# Editing a nanobody against a Bacillales group-specific protein

Target, a group-specific protein from Bacillales: MSNTLQGNIITGVFDAEASAFEIQKVKSFSTQSVLNKHQCETLYNYLLLHEEDEGGQIITLYDQMPLMLTRQEICSLKKDLENIKKLYQ

Starting nanobody, numbered sequentially along the chain: ELQLVESGGGLVQAGGSLTVSCAASGRPLSDFNMGWSRQAPGKERELVAVIFRDGSLLYADTVKGRFTISRDNAKNTLYLQMNSLKPEDTAMYYCAALFSLETGETYWGQGTQVTVSG

The two are predicted to dock like this:
């Protein structure tokens, strides 16, 4: 069984030797971004602080991909990151 | 800590032009991917334009060809020049330093109202 996670917003593969999550897709966009534990926690905490913002949020992954996230999508991505966070341990 | 203050909003007739500004303090704007978003009453926030740290630009399809984002790093100020304004452009316009994994930070201004009358 692969270490693939297919979440609601994010899809990717966990690399246990590097302790890093290799993002393959965010919403409808393909990407090759990598999240280490600290970056995953940083993104999760950011989403948690803004989950009740009715206007949603705009994020960029590195310098390449602005994502508009609705309030519902913030909630969904936060849940995906909860599952990803479990893999780093 | 970055502080962002928008200005230049107002009432303008359809077909007219307006430039809104975003003055930054505390940190250089060049540290961030900077953007303008807008929110009309009862609608979700909409991305309008982005200027990335490397200077590349992105526009929403709804404003492409009519709006121009720019920044002046010496004045630490972000601009949005809006031409050929339509009533549909009526919204609160927000300046933002967009979240990125490199910075781990986001900052938003309080907004400036743009109202386009027909």
């Amino acid at each position: 069984m692969s270490n693939t996670l297919q979440g609601n917003i994010i899809t990717g593969v966990f690399d246990a030797e590097a302790s890093a999550f290799e993002i393959q897709k965010v919403k409808s966009f393909s990407t090759q971004s990598v999240l280490n534990k600290h970056q995953c926690e940083t993104l999760y905490n950011y989403l948690l602080l803004h989950e009740e913002d009715e206007g949603g949020q705009i994020i960029t992954l590195y310098d390449q991909m602005p994502l508009m996230l609705t309030r519902q999508e913030i909630c969904s991505l936060k849940k995906d990151l909860e599952n990803i966070k479990k893999l780093y341990q | 800590e970055l502080q962002l203050v928008e200005s230049g909003g107002g009432l303008v007739q359809a077909g007219g032009s307006l430039t809104v500004s975003c003055a930054a303090s505390g940190r250089p704007l060049s540290d961030f991917n900077m953007g303008w978003s807008r929110q009309a009453p009862g609608k979700e926030r909409e991305l309008v334009a982005v200027i990335f740290r490397d200077g590349s630009l992105l526009y929403a399809d709804t404003v492409k060809g009519r709006f121009t984002i720019s920044r002046d790093n010496a004045k630490n100020t972000l601009y949005l020049q809006m031409n050929s304004l339509k009533p549909e452009d009526t919204a609160m316009y927000y300046c933002a330093a967009l979240f990125s994994l490199e910075t781990g930070e986001t900052y938003w201004g309080q907004g400036t109202q743009v109202t386009v009358s027909g």

All structures and binding effects here come from computation rather than measurement.

## 1. R53S

Arg53, in the binder's CDR2 loop, forms a salt bridge with target Asp63. With serine there, predicted binding is about level with the starting design, which remains the working design. The candidate cannot be placed reliably on the target, but the tie suggests that the bridge adds little.

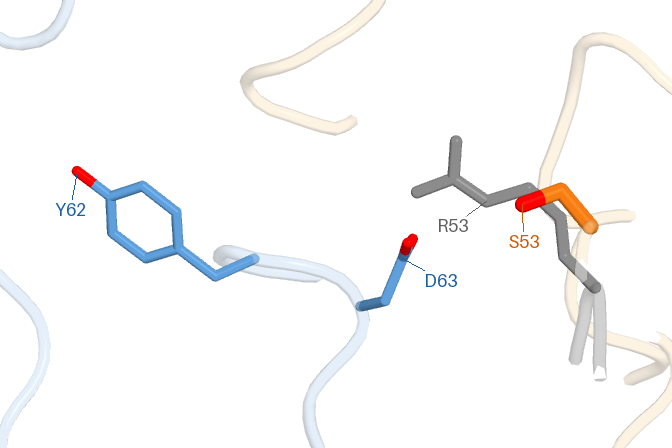
R53S near target Tyr62 and Asp63, with the old side chain gray, the new one orange and target residues blue. Dashes in these pictures mark polar contacts in a single prediction; the description keeps to bonds found in a majority of the models.

## 2. L98M

Leu98, in CDR3, rests against target Ile58 and Thr60. L98M is likely detrimental to binding relative to the working design. The model settles on no clear arrangement; perhaps flexible methionine fits this strand less well than branched leucine.

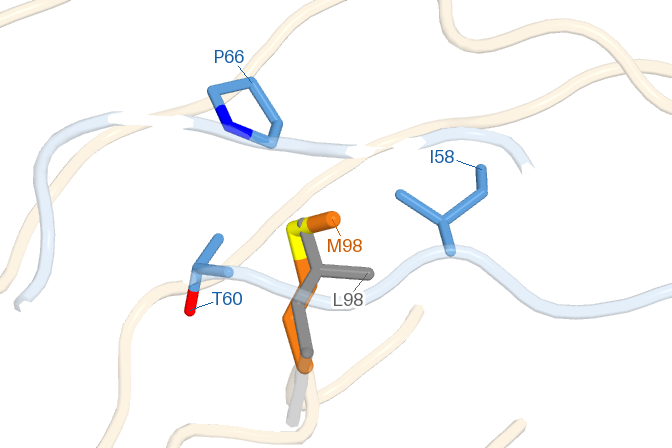
L98M with target Ile58, Thr60 and Pro66.

## 3. R53K

Lysine keeps the positive charge with which binder Arg53 pairs with target Asp63. The computed call on binding is unfavorable. The geometry is uncertain, leaving it unexplained why lysine costs something when serine does not.

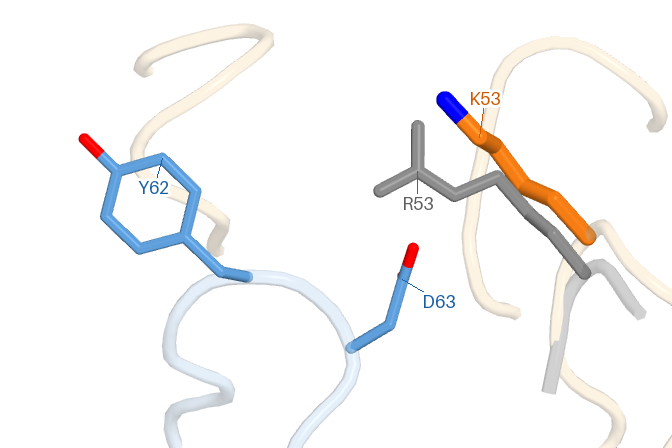
R53K beside target Tyr62 and Asp63.

## 4. T106R

Thr106, in CDR3, lies against Tyr46 on a target helix. By the model's reckoning, the arginine candidate is a weaker binder than the working design. No dependable pose emerges, though a long, charged side chain may be hard to accommodate beside that ring.

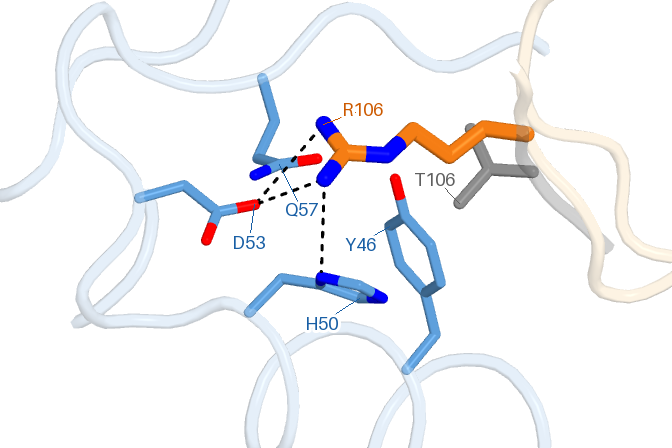
T106R with target Tyr46, His50, Asp53 and Gln57.

## 5. V50I and D54S

In CDR2, Val50 only grazes target Pro66, and Asp54 has no consistent partner. With both edited, predicted engagement of the target intensifies, and this becomes the working design.

Ile50 now sits against Pro66, while Ser54 still makes no lasting contact. Binder Phe52 picks up target Thr60, binder Leu101 reaches target Gln39, and framework Arg45 leaves target Gly55. Isoleucine's extra carbon plausibly fills a gap, but removing the aspartate's charge could also matter, so neither edit can take the credit alone.

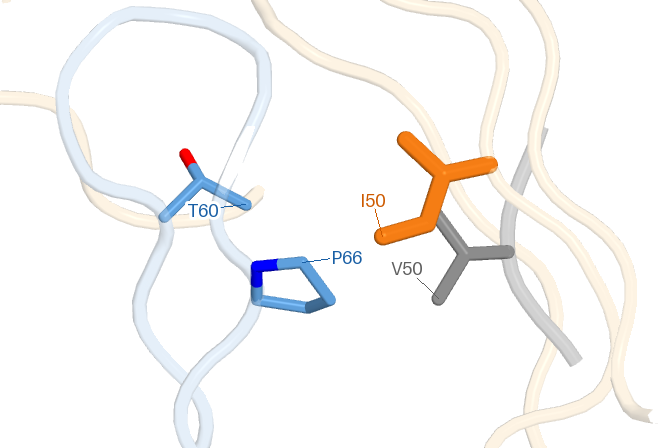
V50I beside target Thr60 and Pro66.

## 6. L98R

This edit puts a charge where binder Leu98 covers target Ile58 and Thr60. The result is a large loss in predicted binding. There is no trustworthy pose, but burying arginine against isoleucine would probably be costly.

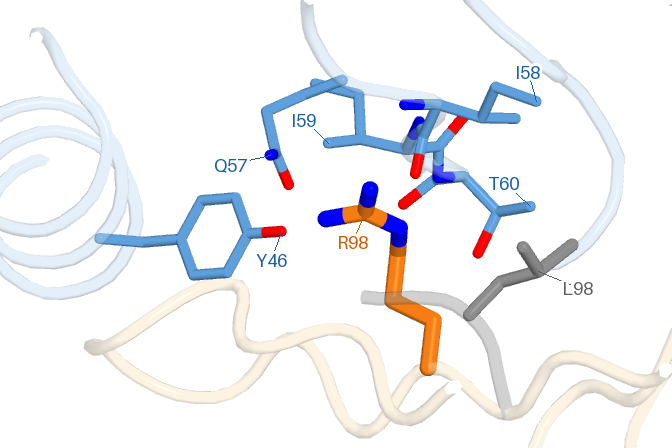
L98R laid onto the earlier design's pose, with target Tyr46 and Gln57 through Thr60.

## 7. N33D

Asn33, in CDR1, leans on target Thr60 and hydrogen-bonds to both it and Asp63. N33D is expected to harm binding. Aspartate keeps only the Thr60 hydrogen bond; binder Arg53 also loses its salt bridge, and binder Leu101 its contact with target Leu61. The likely trouble is replacing a hydrogen-bond donor with a negative charge beside Asp63.

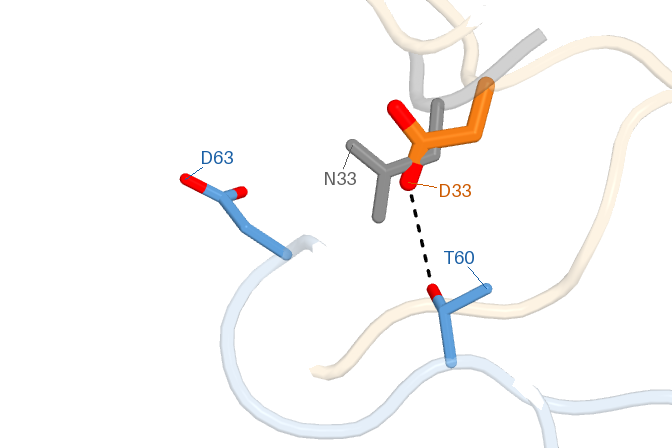
N33D with target Thr60 and Asp63.

## 8. F52Y and F99H

Phe52, in CDR2, lies across target Thr60, Asp63 and Gln64. Phe99, in CDR3, nestles among target Thr42, Leu43, Tyr46 and Ile59, with its backbone hydrogen-bonded to Thr60. For the two edits together, the computed verdict is strongly unfavorable. The complex is too uncertain to read. Both rings become more polar, which may spoil their packing, but their effects cannot be separated.

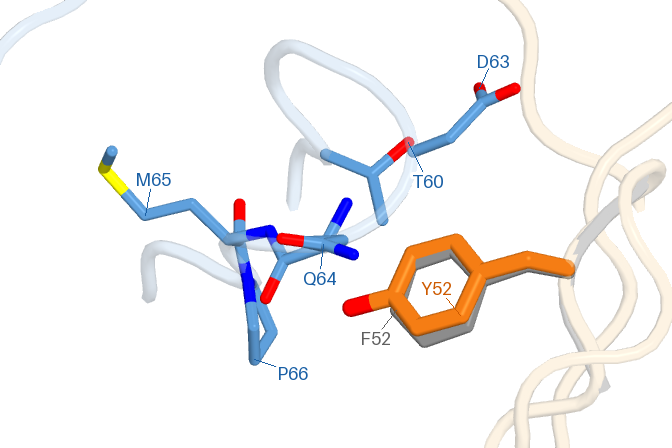
F52Y superimposed on the earlier design's pose, with target Thr60 and Asp63 through Pro66.

## 9. L101I

Leu101, in CDR3, touches target Leu35, Gln39, Leu61 and Tyr62. The model rates the isoleucine candidate a weaker binder than the working design. Of those partners it keeps only Gln39, while adding Leu43. New contacts from binder Arg45 to target Gly55 and binder Glu102 to target Tyr62 do not compensate. Branching nearer the backbone may change how the loop sits.

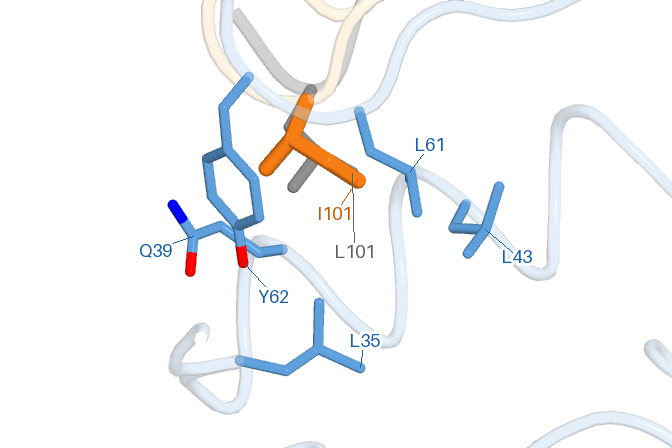
L101I among target Leu35, Gln39, Leu43, Leu61 and Tyr62.

## 10. F52I

Isoleucine replaces the binder ring that spans target Thr60, Asp63 and Gln64. Predicted engagement wanes sharply. The candidate has no well-defined placement, but hydrophobicity alone seems insufficient here, and the flat ring probably matters.

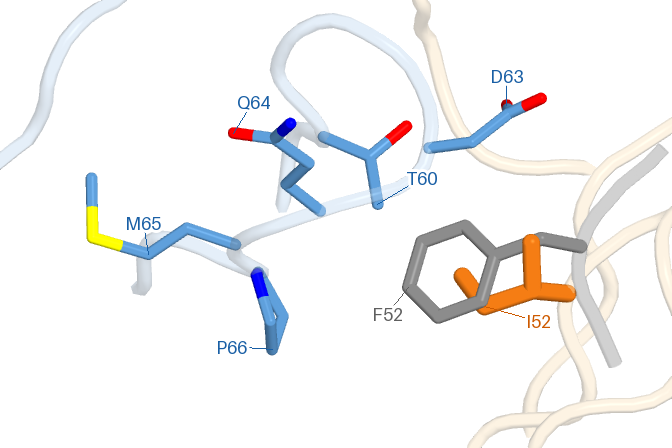
F52I with target Thr60 and Asp63 through Pro66.

## 11. F52N

The same ring over target Thr60, Asp63 and Gln64 now gives way to a small amide. Modelled binding shows a loss against the working design. Asn52 touches Asp63 and hydrogen-bonds to its backbone but gives up the other partners, while binder Arg45 regains target Gly55. The hydrogen bond may partly offset the missing ring, as isoleucine's side chain could not.

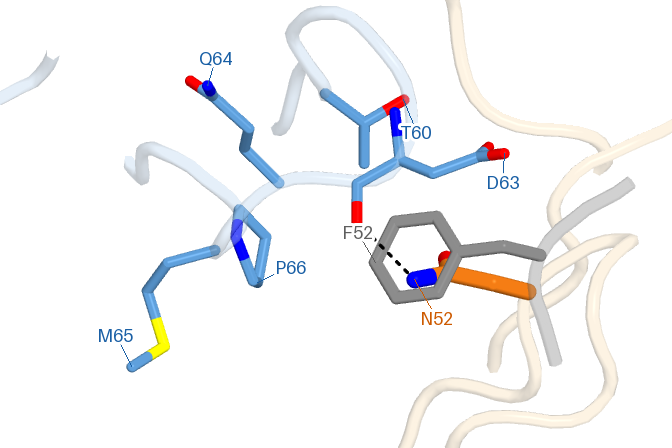
F52N with target Thr60 and Asp63 through Pro66.

## 12. T106S

This edit trims a methyl group from binder Thr106, which rests on target Tyr46. It is likely beneficial for binding, and it joins the working design. Ser106 stays against Tyr46 and adds a hydrogen bond to it. Presumably the smaller side chain is freer to aim its hydroxyl.

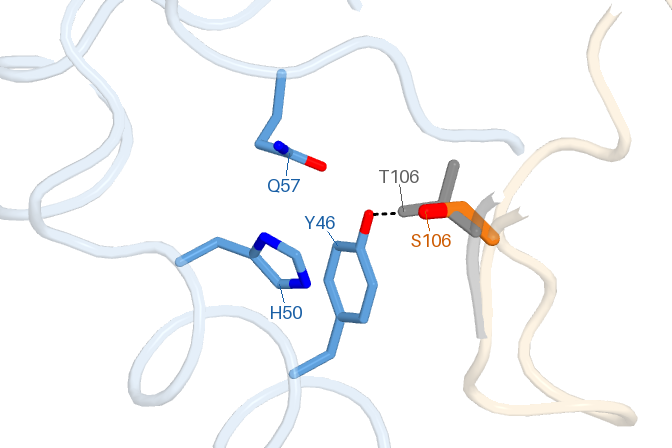
T106S with target Tyr46, His50 and Gln57.

## 13. F99M

Binder Phe99 bridges the target's helical Thr42, Leu43 and Tyr46 and its strand residue Ile59. For methionine, the predicted effect on binding is unfavorable. The backbone bonds to target Thr60 and most of the packing survive, but contact with Thr42 goes. A slender chain probably fills this pocket less completely than a ring.

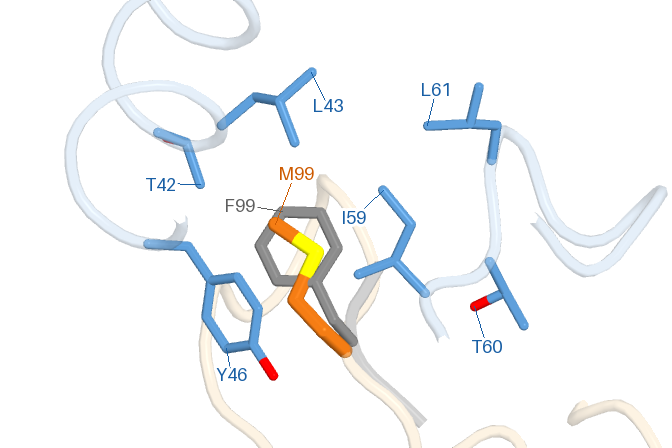
F99M among target Thr42, Leu43, Tyr46, Ile59 and Thr60.

## 14. I50D

Binder Ile50 sits against target Pro66. By the model's estimate, the aspartate candidate binds far more weakly than the working design. Asp50 scarcely reaches the proline. Valine also made little contact, so the size of the loss may reflect the added cost of stripping water from a carboxylate.

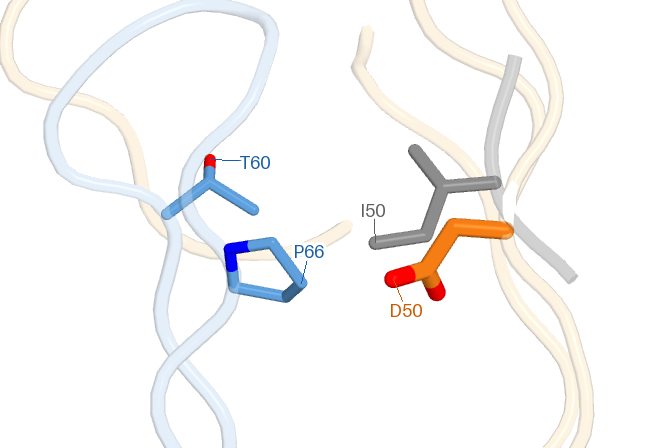
I50D beside target Thr60 and Pro66.

## 15. N33D and F52L

In the working design, Asn33 touches and hydrogen-bonds to target Thr60, and Phe52 covers target Thr60, Asp63 and Gln64. With both edits, computed engagement falls steeply. No reliable structure results. N33D is already unfavorable alone in an earlier background, and losing the ring plausibly compounds that.

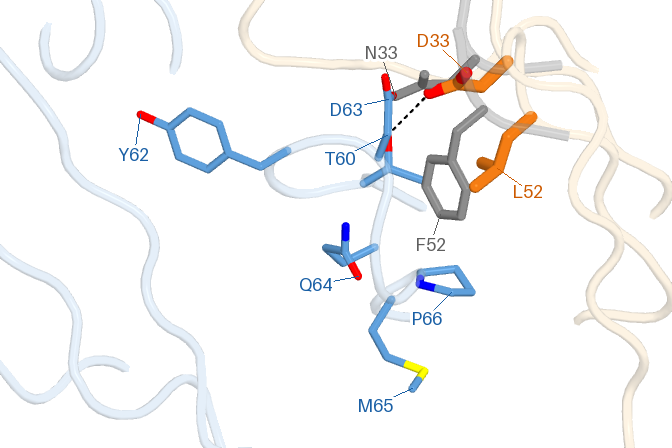
F52L and N33D with target Thr60 and Tyr62 through Pro66.

## 16. N33V and L101I

Binder Asn33 hydrogen-bonds to target Thr60, while binder Leu101 meets target Leu35, Gln39, Leu61 and Tyr62. Editing both gives a large loss in predicted binding.

Val33 loses the hydrogen bond and touches target Asp63 instead, and binder Phe52 slips off Thr60. Ile101 keeps all of leucine's partners this time and adds target Leu43; binder Leu47 and Arg53 gain packing on target Met68 and Asp63, respectively. Disruption around Thr60 is a reasonable suspect, although L101I is also unfavorable alone.

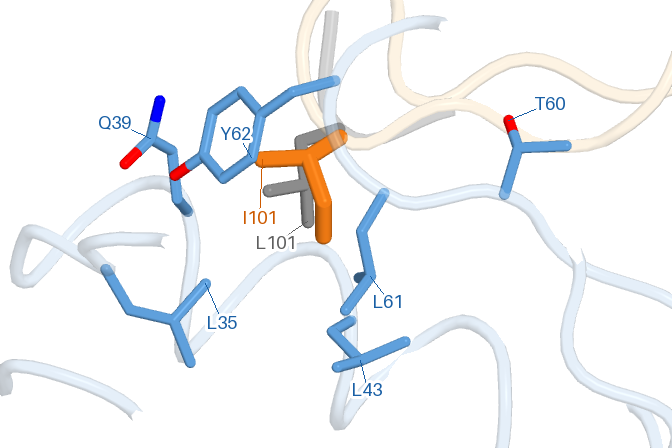
L101I with target Leu35, Gln39, Leu43 and Thr60 through Tyr62.

## 17. F99I

Isoleucine replaces binder Phe99, which fills the pocket of target Thr42, Leu43, Tyr46 and Ile59 and pairs its backbone with Thr60. The model's call is strongly unfavorable.

Ile99 retains only Tyr46 and Ile59, and its backbone bonds disappear. Binder Asn33 also lets go of Thr60, and binder Leu98 of target Ile58. New contacts with target His38, Leu43 and Gly55 suggest a shifted binder, perhaps because a short, β-branched residue cannot both fill the pocket and pair with the strand.

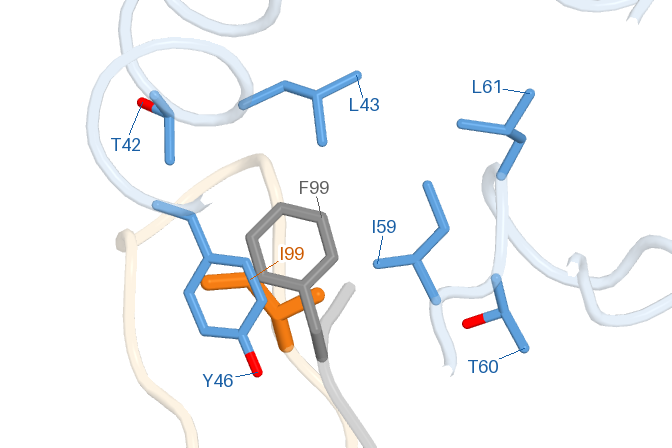
F99I among target Thr42, Leu43, Tyr46, Ile59 and Thr60.

## 18. F99L

Leucine takes the place of binder Phe99 in the same pocket between helix and strand. The edit is expected to hurt binding. Leu99 touches only target Tyr46 and loses the Thr60 backbone bonds. Binder Asn33 and Leu98 lose their strand packing, while contacts with target His38 and Leu43 appear elsewhere. Again the ring seems necessary, though the contacts do not explain why leucine fares better than isoleucine.

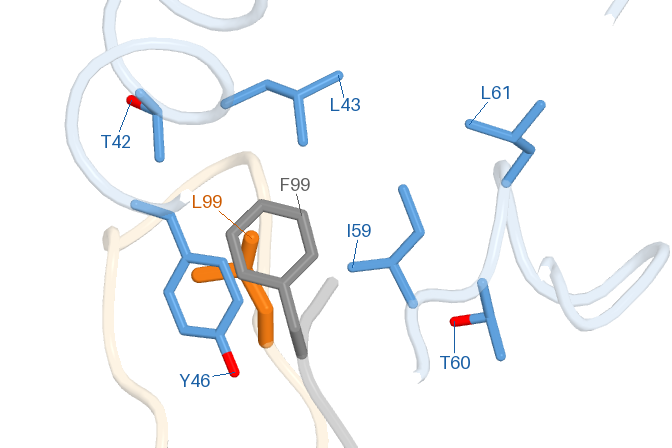
F99L among target Thr42, Leu43, Tyr46, Ile59 and Thr60.

## 19. L58F

Leu58, in the binder's CDR2, contacts target Pro66. The model judges the phenylalanine candidate a stronger binder than the working design, and the edit is kept. Phe58 stays on Pro66, framework Leu47 gains target Met68, and binder Leu101 releases target Leu35. Aromatic faces pack well against proline rings, which may account for the gain.

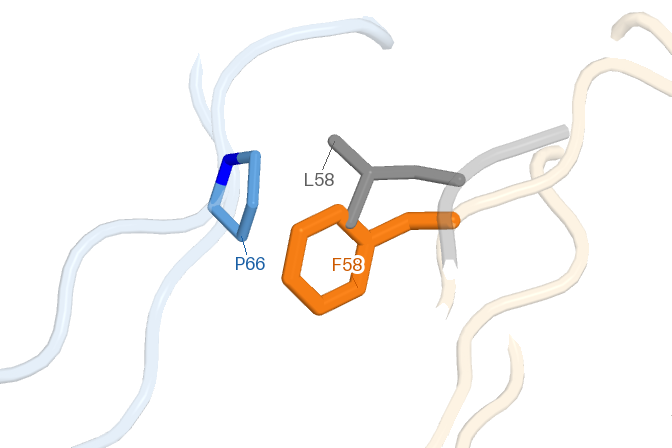
L58F beside target Pro66.

## What the target wants

Candidate 19 is the best design overall, carrying V50I, D54S, L58F and T106S, and is predicted to bind far better than the start.

Its sequence: ELQLVESGGGLVQAGGSLTVSCAASGRPLSDFNMGWSRQAPGKERELVAIIFRSGSLFYADTVKGRFTISRDNAKNTLYLQMNSLKPEDTAMYYCAALFSLETGESYWGQGTQVTVSG

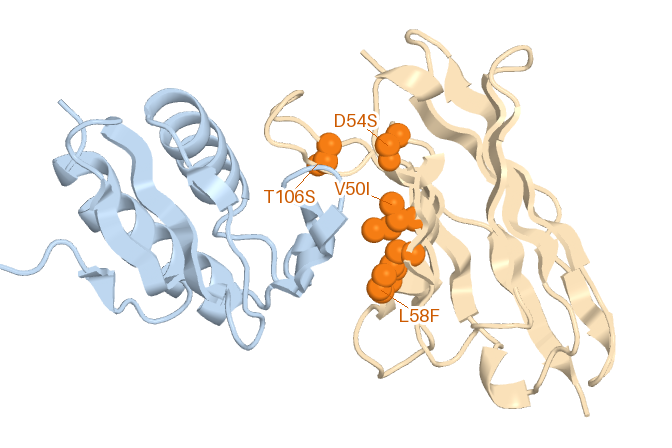
The final complex, with the target pale blue, the binder pale orange and side chains that differ from the start as orange spheres.

The predictions favor a binder anchored on the target strand around Thr60. In CDR3, that means Phe99 filling the pocket between helix and strand while its backbone bonds to Thr60, with leucines at 98 and 101 on either side. A small hydroxyl side chain at 106 suits target Tyr46. Neutral, hydrogen-bonding Asn33 and the flat ring of Phe52 complete the binder's hold on target Thr60 and Asp63.

Around target Pro66, the predictions favor ample nonpolar surface: phenylalanine at binder position 58 and probably isoleucine at 50, whose gain is seen only together with D54S. The salt bridge from binder Arg53 appears dispensable, although lysine is a poor substitute.

They disfavor charge at binder positions 33, 50, 98 and 106, and loss of the rings at 52 and 99. Even mild hydrophobic swaps at 98 and 101 lower predicted binding, so side-chain shape appears to matter alongside hydrophobicity.